# Fitting a nanobody to a Fusobacterium DUF1871 protein

The starting design is a nanobody modelled against a DUF1871 domain-containing protein from Fusobacterium. Every structure and binding outcome here is computed, not measured.

Target: MLKNKEELIKQNVQEVINSWDPIGLMNICPEDEYEPEINKIVEFIICNKNINKISLSEEIRKIFNFYFTSVYNSINEVEEDVASKILEKCKNIL

Starting design: AVQLQASGGGFVQPGGSLRLSCAASGFTSKLLIMGWFRQAPGKEREFVSAIRLQIGYTYYADSVKGRFTISRDNSKNTVYLQMNSLRAEDTATYYCAALGAVGGTRVLYLYWGQGTQVTVSS

Modelled complex:
Amino acid sequence: MLKNKEELIKQNVQEVINSWDPIGLMNICPEDEYEPEINKIVEFIICNKNINKISLSEEIRKIFNFYFTSVYNSINEVEEDVASKILEKCKNIL
Amino acid sequence: AVQLQASGGGFVQPGGSLRLSCAASGFTSKLLIMGWFRQAPGKEREFVSAIRLQIGYTYYADSVKGRFTISRDNSKNTVYLQMNSLRAEDTATYYCAALGAVGGTRVLYLYWGQGTQVTVSS
């Protein structure tokens, strides 16, 4: 079922982004503090057949810069590591 | 210093409604999130609802979903909590909270207002 595949991708993205917690939002909202960002990342993964570490890391950077303007501290190596973790978790789904 | 002024609490019968307001002032950087926590006597403070000020995305505790609605008016730096179908277990001091950067830095801090009492009693 198509919705199950998307949900599995979302779970994987959620685990990586929440563990990363780049803004430090853990104690403000109960769960999924990054739900808007996670949804945009999932949307990108679903809509882009040939994504790789670089293209996903660039998208993650754009998303976090947009939603957390002036407070997000972009570090290319960190964003690439996050992208790599997401792709590894999703390799058997994509 | 960021100051949060909460208002709108009161006494209401079960099934009734109240609307809380929280106005923010004194911030030097844009606030990212505003929301509400509550604390009943002898209990830990618990999350109620929050809104992302830039995009309007909302969060709710499971215990209030479908009954409470958070909204914002960015022109007044104010958020509102519409509380419908109130129950006795909603009785608590309600605290406004806001997330924003500390004094021109990139460090985020969670600011708290003074509480407003909501009492739901038959």
């Amino acid at each position: 079922m198509l919705k199950n595949k998307e949900e599995l991708i979302k779970q994987n993205v959620q685990e990586v982004i929440n563990s990363w917690d780049p803004i430090g939002l853990m104690n403000i909202c109960p769960e999924d503090e990054y739900e808007p960002e996670i949804n945009k990342i999932v949307e990108f993964i679903i809509c882009n057949k040939n994504i790789n570490k670089i293209s996903l890391s660039e998208e993650i950077r754009k998303i976090f810069n947009f939603y957390f303007t002036s407070v997000y501290n972009s570090i290319n190596e960190v964003e690439e590591d996050v992208a790599s973790k997401i792709l590894e978790k999703c390799k058997n789904i994509l | 210093a960021v100051q949060l002024q909460a208002s709108g609490g009161g006494f209401v019968q079960p099934g009734g409604s109240l609307r809380l307001s929280c106005a923010a002032s004194g911030f030097t950087s844009k606030l990212l999130i505003m929301g509400w926590f509550r604390q009943a006597p002898g209990k830990e403070r618990e999350f109620v609802s929050a809104i992302r000020l830039q995009i309007g995305y909302t969060y709710y505790a499971d215990s209030v979903k479908g009954r409470f609605t958070i909204s914002r008016d960015n022109s007044k730096n104010t958020v509102y909590l519409q509380m419908n179908s109130l129950r006795a277990e909603d009785t608590a001091t309600y605290y406004c909270a806001a997330l924003g950067a500390v004094g021109g830095t990139r460090v985020l801090y969670l600011y708290w207002g003074q509480g407003t009492q909501v009492t739901v009693s038959s």

Numbering is sequential along each chain, and residues are the binder's unless assigned to the target.

In the CDR2 loop, Arg52 forms a salt bridge with target Glu37, while Ile55, Tyr57 and Tyr59 pack nearby. Framework Phe47 covers target Cys29 and Pro30. In CDR3, Leu99 and Leu110 meet target Ile28, Leu108 meets target Ile23, and Arg106 hydrogen-bonds to the target's Tyr72 backbone. This is the initial baseline, meaning the best design so far.

## Leu108→Phe

After Leu108→Phe, how well does this design bind?

Prediction: Probably less well than before. Phenylalanine keeps the contact with target Ile23 and adds target Val71, so lost packing is not the explanation. A bulky ring may suit this part of CDR3 poorly. Leu108 stays.

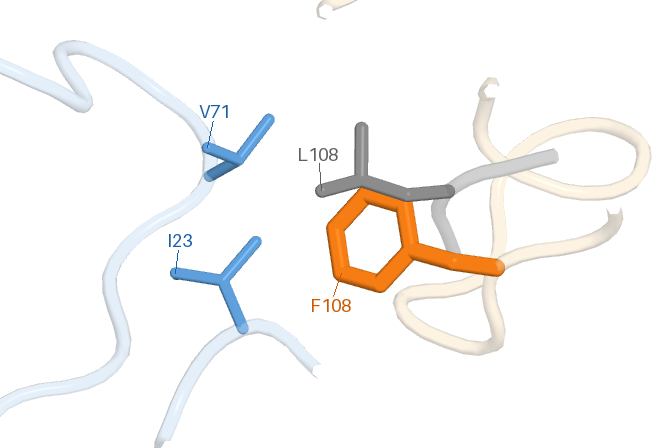
Leu108→Phe beside target Ile23 and Val71, with the old side chain gray, the new one orange and target residues blue. Each close-up shows one of several predicted models, with close polar atoms joined by dashes; a bond that most other predictions lack is treated as absent in the text.

## Arg52→Lys

How does predicted affinity change with Arg52→Lys?

Prediction: It falls sharply. Arginine pairs with target Glu37 and rests against target Phe68, whereas the lysine design cannot be placed reliably. Both are positive, so arginine's flat, multiply hydrogen-bonding tip probably matters beyond its charge. Arg52 stays.

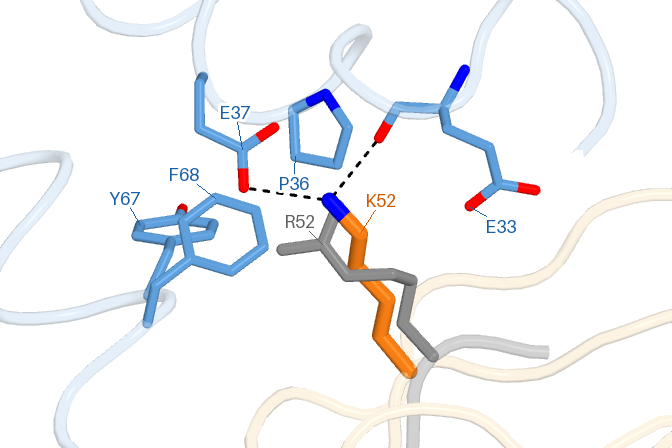
Arg52→Lys near target Glu37 and Phe68.

## Arg52→Lys and Leu99→Ile

Would Arg52→Lys with Leu99→Ile hurt how this binder sticks?

Prediction: Yes, it is expected to hurt badly. The baseline's salt bridge and Leu99's contact with target Ile28 give way to an uncertain pose. Lys52 alone already brings a large drop, so isoleucine's effect cannot be read. Neither swap is kept.

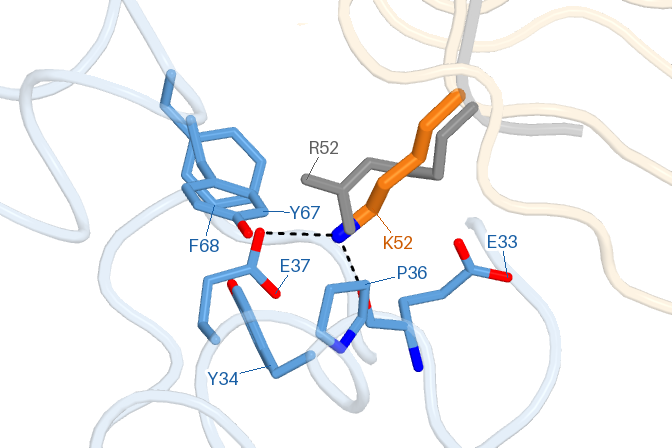
Arg52→Lys among target Glu33, Glu37 and Phe68.

## Arg106→Met

Does the Arg106→Met design outperform the baseline in binding?

Prediction: No, computed performance is on par. Methionine gives up the hydrogen bond to the target's Tyr72 backbone but lies along target Val71, Tyr72 and Asn73. Packing by this long side chain plausibly offsets the lost bond. Arg106 stays.

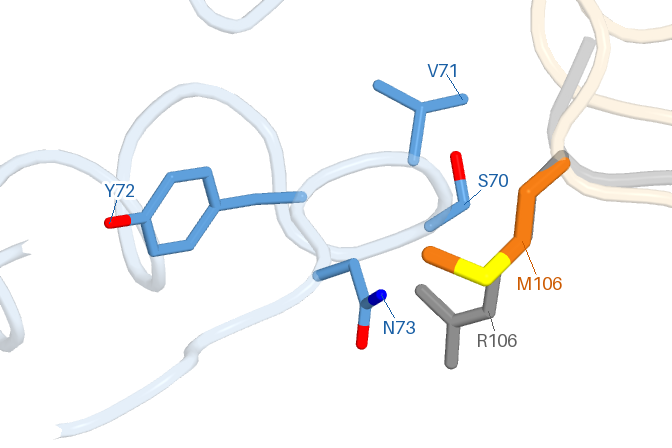
Arg106→Met beside target Val71, Tyr72 and Asn73.

## Leu32→Gly and Leu110→Asn

After Leu32→Gly and Leu110→Asn, how well does the nanobody bind?

Prediction: Probably far less well. In the baseline, CDR1's Leu32 grazes target Phe68 and Val71, and Leu110 meets target Ile28. With the swaps, no dependable pose emerges. Both remove hydrophobic surface, and glycine may loosen its loop, but their effects cannot be separated. Both leucines stay.

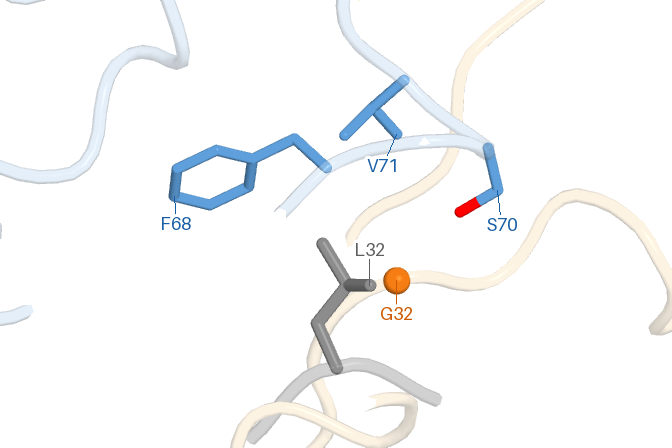
Leu32→Gly near target Phe68, Ser70 and Val71.

## Leu108→Pro

What happens to predicted affinity with Leu108→Pro?

Prediction: It rises. Position 108 shifts its contact from target Ile23 to target Val71, and Arg106 gains hydrogen bonds to the target's Thr69 backbone and Asn73. Compact proline restricts the backbone and may hold CDR3 in a favorable shape. This design becomes the baseline.

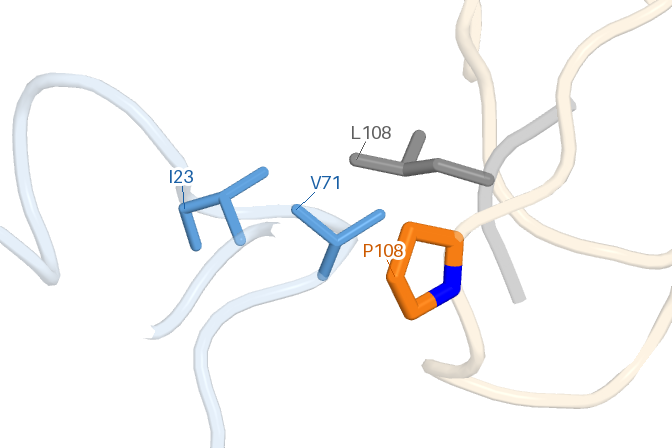
Leu108→Pro beside target Ile23 and Val71.

## Leu99→Tyr

Would Leu99→Tyr weaken the binder's hold?

Prediction: No, it should actually help. Tyrosine keeps the contact with target Ile28, adds target Leu25 and hydrogen-bonds to the target's Ile23 backbone. A ring tipped with a hydroxyl seems to suit this hydrophobic patch edged by backbone, even though Arg106 loses its bonds to target Asn73 and Phe47 leaves target Ile28. Tyr99 joins the baseline.

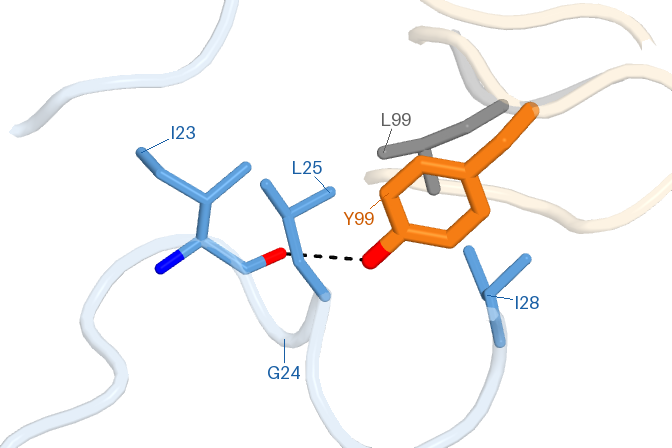
Leu99→Tyr beside target Ile23, Leu25 and Ile28.

## Tyr99→Leu and Arg106→Lys

Does the design with Tyr99→Leu and Arg106→Lys bind better than the baseline?

Prediction: No, it is expected to underperform. Leucine retains target Ile28 but loses target Leu25 and the backbone bond. Lysine packs along target Ser70, Val71 and Asn73 without arginine's bonds to target Thr69 and Tyr72. Undoing the helpful tyrosine could explain the drop, though this pair does not isolate it. Neither swap is kept.

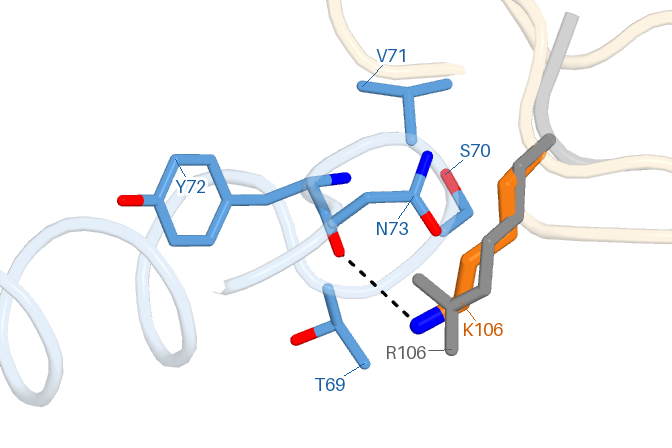
Arg106→Lys along target Thr69 through Asn73.

## Arg52→Gln and Tyr59→Phe

After Arg52→Gln and Tyr59→Phe, how well does this design bind?

Prediction: Probably much less well. The model finds no trustworthy pose. Neutral glutamine cannot form the salt bridge with target Glu37. Tyr59 lies against target Cys29, Asp32 and Glu33, and phenylalanine lacks the hydroxyl for its bond to that glutamate's backbone. Either loss could contribute, and the baseline stands.

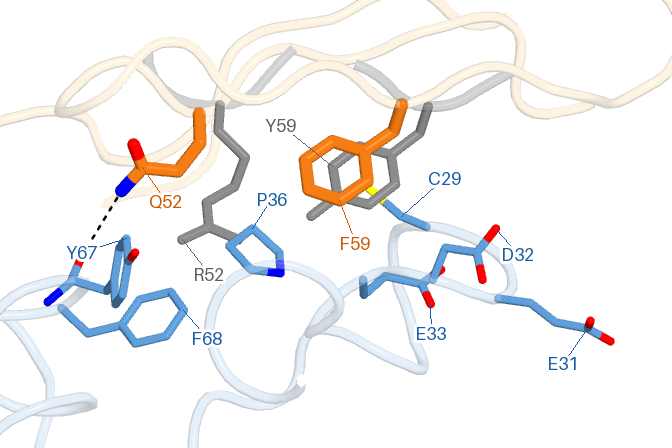
Tyr59→Phe and Arg52→Gln near target Cys29, Glu33 and Phe68.

## Ile55→Asp and Arg106→Val

How does predicted affinity respond to Ile55→Asp with Arg106→Val?

Prediction: It falls steeply. Ile55 touches target Pro36 and Tyr67; aspartate keeps only the latter and brings negative charge close to target Glu37. The short Val106 has no stable contact to replace arginine's backbone bonds. Repulsion and lost reach may both matter. Neither swap is kept.

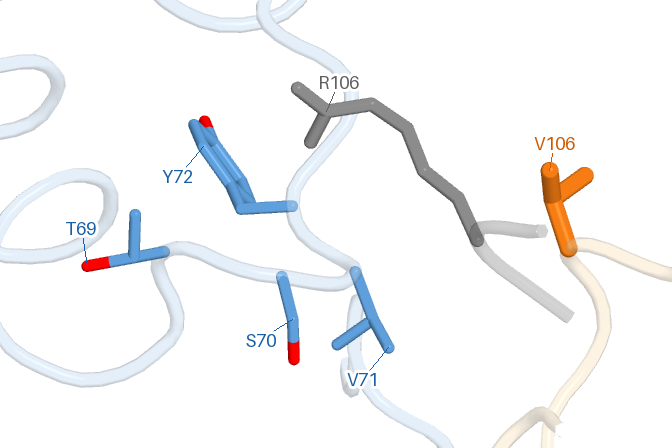
Arg106→Val near target Thr69, Val71 and Tyr72.

## Gln54→Lys

Would Gln54→Lys hurt binding?

Prediction: No, it likely has no real effect. This CDR2 glutamine only brushes target Phe66 and Tyr67, while lysine hydrogen-bonds to the target's Phe66 backbone. That bond may barely repay the cost of ordering a flexible side chain. The baseline is unchanged.

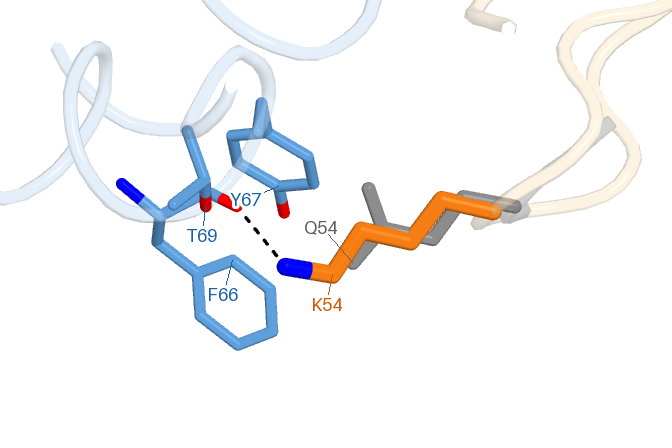
Gln54→Lys beside target Phe66, Tyr67 and Thr69.

## Ile33→Leu and Gln54→Lys

Does the design with Ile33→Leu and Gln54→Lys outperform the baseline?

Prediction: Yes, its modelled binding is better. In CDR1, Ile33 rests on target Leu25, whereas leucine only skims target Leu25, Ile28 and Cys29. Lys54 now packs against target Phe66 as well as bonding to its backbone, and Lys30's backbone gains a bond to target Ser70. Since Lys54 alone changes little, Leu33 appears to help, alone or jointly, perhaps by letting the loops settle differently. Both swaps enter the baseline.

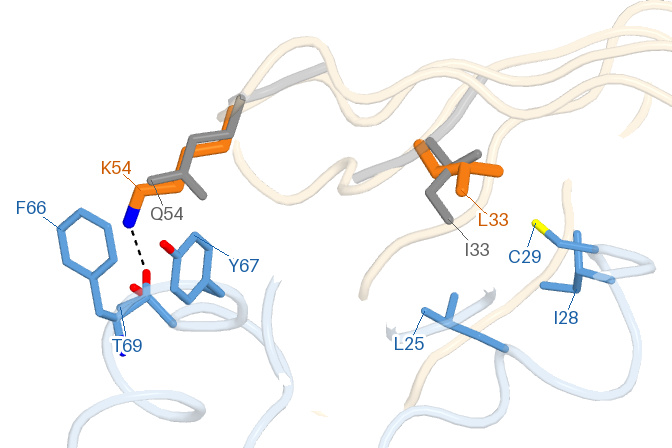
Gln54→Lys and Ile33→Leu with target Leu25, Ile28 and Phe66.

## Tyr99→Thr

After Tyr99→Thr, how well does the nanobody bind?

Prediction: Probably far less well. Threonine still touches target Ile28 but loses target Leu25 and the bond to the target's Ile23 backbone. It has a hydroxyl too, but apparently lacks the reach and broad surface of tyrosine. Tyr99 stays.

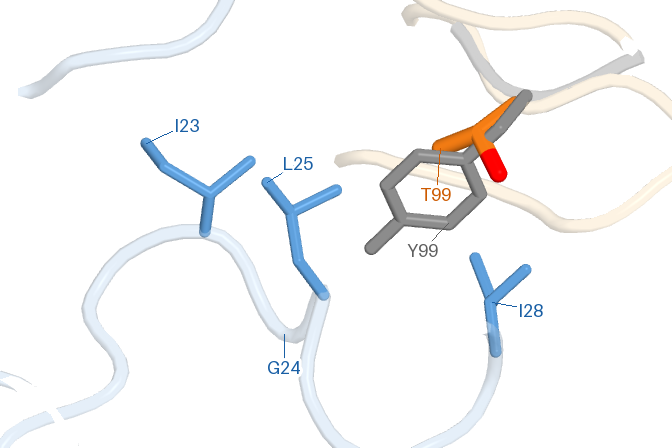
Tyr99→Thr beside target Ile23, Leu25 and Ile28.

## Arg106→Lys

What does Arg106→Lys alone do to predicted affinity?

Prediction: Affinity should hold steady. Lysine loses the bond to target Thr69, keeps the one to target Tyr72, and lies against target Ser70 and Val71. This tolerance suggests that Tyr99→Leu drives the drop when the two are paired. Arg106 stays.

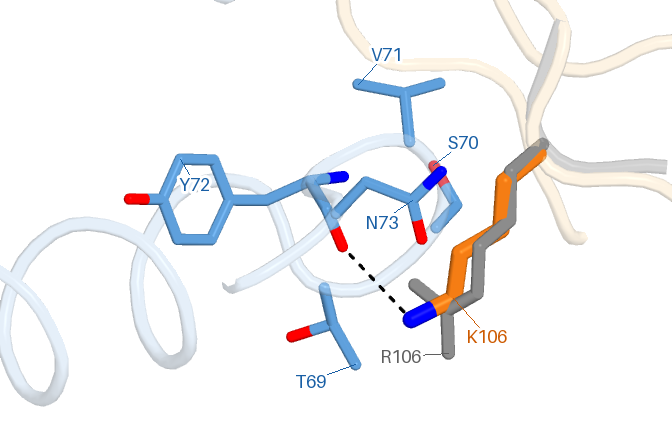
Arg106→Lys near target Thr69, Ser70, Val71 and Tyr72.

## Tyr57→Val

Would Tyr57→Val hurt how this binder sticks?

Prediction: Yes, it is expected to hurt. Tyrosine spans target Glu35 and Pro36, while valine reaches only the proline. The broad ring probably covers this helical surface better. Lys30 also loses its backbone bond to target Ser70. Tyr57 stays.

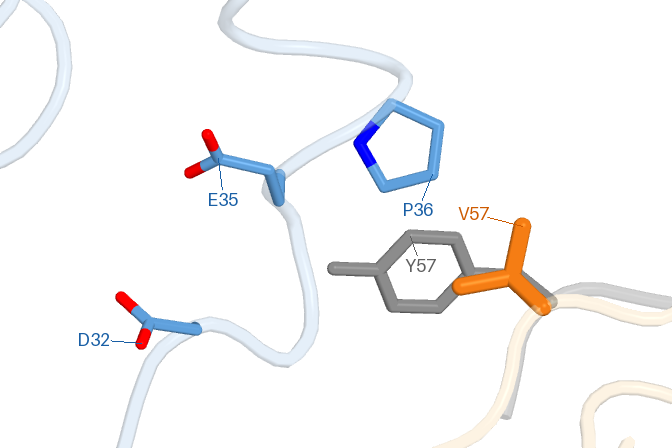
Tyr57→Val beside target Asp32, Glu35 and Pro36.

## Lys30→Ser and Lys54→Asn

Does the design with Lys30→Ser and Lys54→Asn outperform the baseline?

Prediction: No, its computed binding is weaker. Ser30 hydrogen-bonds to target Ser70 but lacks lysine's packing there. Asn54 bonds to the target's Tyr67 backbone, giving up both bond and packing at target Phe66. Arg106 also loses its bond to target Thr69. Shorter side chains may cover too little surface, but neither swap is isolated. Both lysines stay.

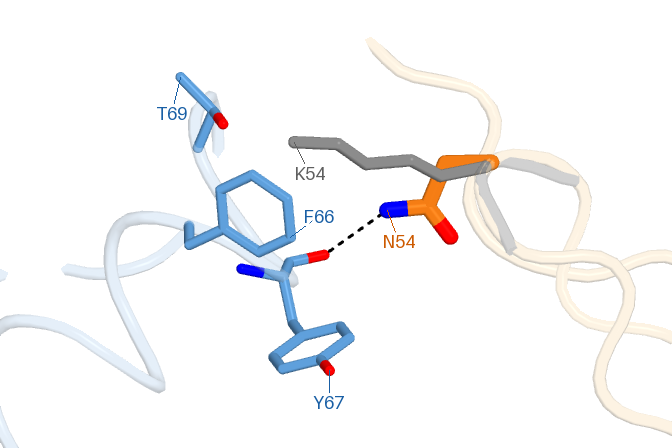
Lys54→Asn beside target Phe66, Tyr67 and Thr69.

## What this target wants

The best design carries Ile33→Leu, Gln54→Lys, Leu99→Tyr and Leu108→Pro. It has a confidently modelled interface and is predicted to bind far better than the start.

Final design: AVQLQASGGGFVQPGGSLRLSCAASGFTSKLLLMGWFRQAPGKEREFVSAIRLKIGYTYYADSVKGRFTISRDNSKNTVYLQMNSLRAEDTATYYCAAYGAVGGTRVPYLYWGQGTQVTVSS

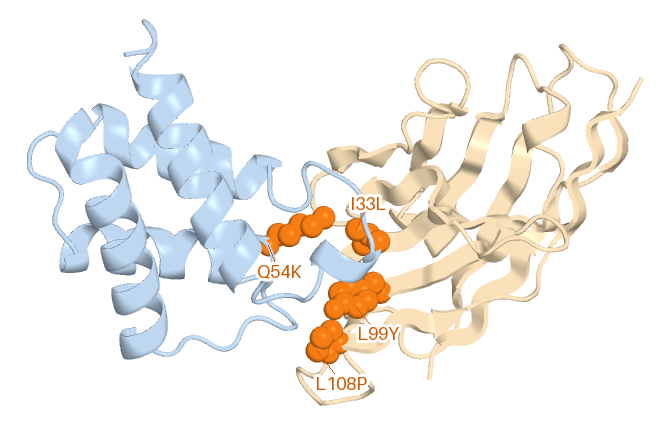
The final complex, with the target pale blue, the binder pale orange and side chains that differ from the start as orange spheres.

The predictions favor arginine at 52 against target Glu37, tyrosine at 99 reaching across target Leu25 and Ile28 to the backbone, and a broad ring at 57. Phe47, Ile55 and Tyr59 supply surrounding packing, though none is varied alone. Proline is favored at 108, as is Leu33 paired with Lys54, while position 106 accepts long side chains: arginine, lysine or methionine.

The predictions disfavor lysine at 52, small side chains at 57 or 99, and phenylalanine at 108. Paired swaps also warn, less certainly, against negative charge near target Glu37, shortening positions 30, 54 or 106, and stripping the leucines from 32 and 110.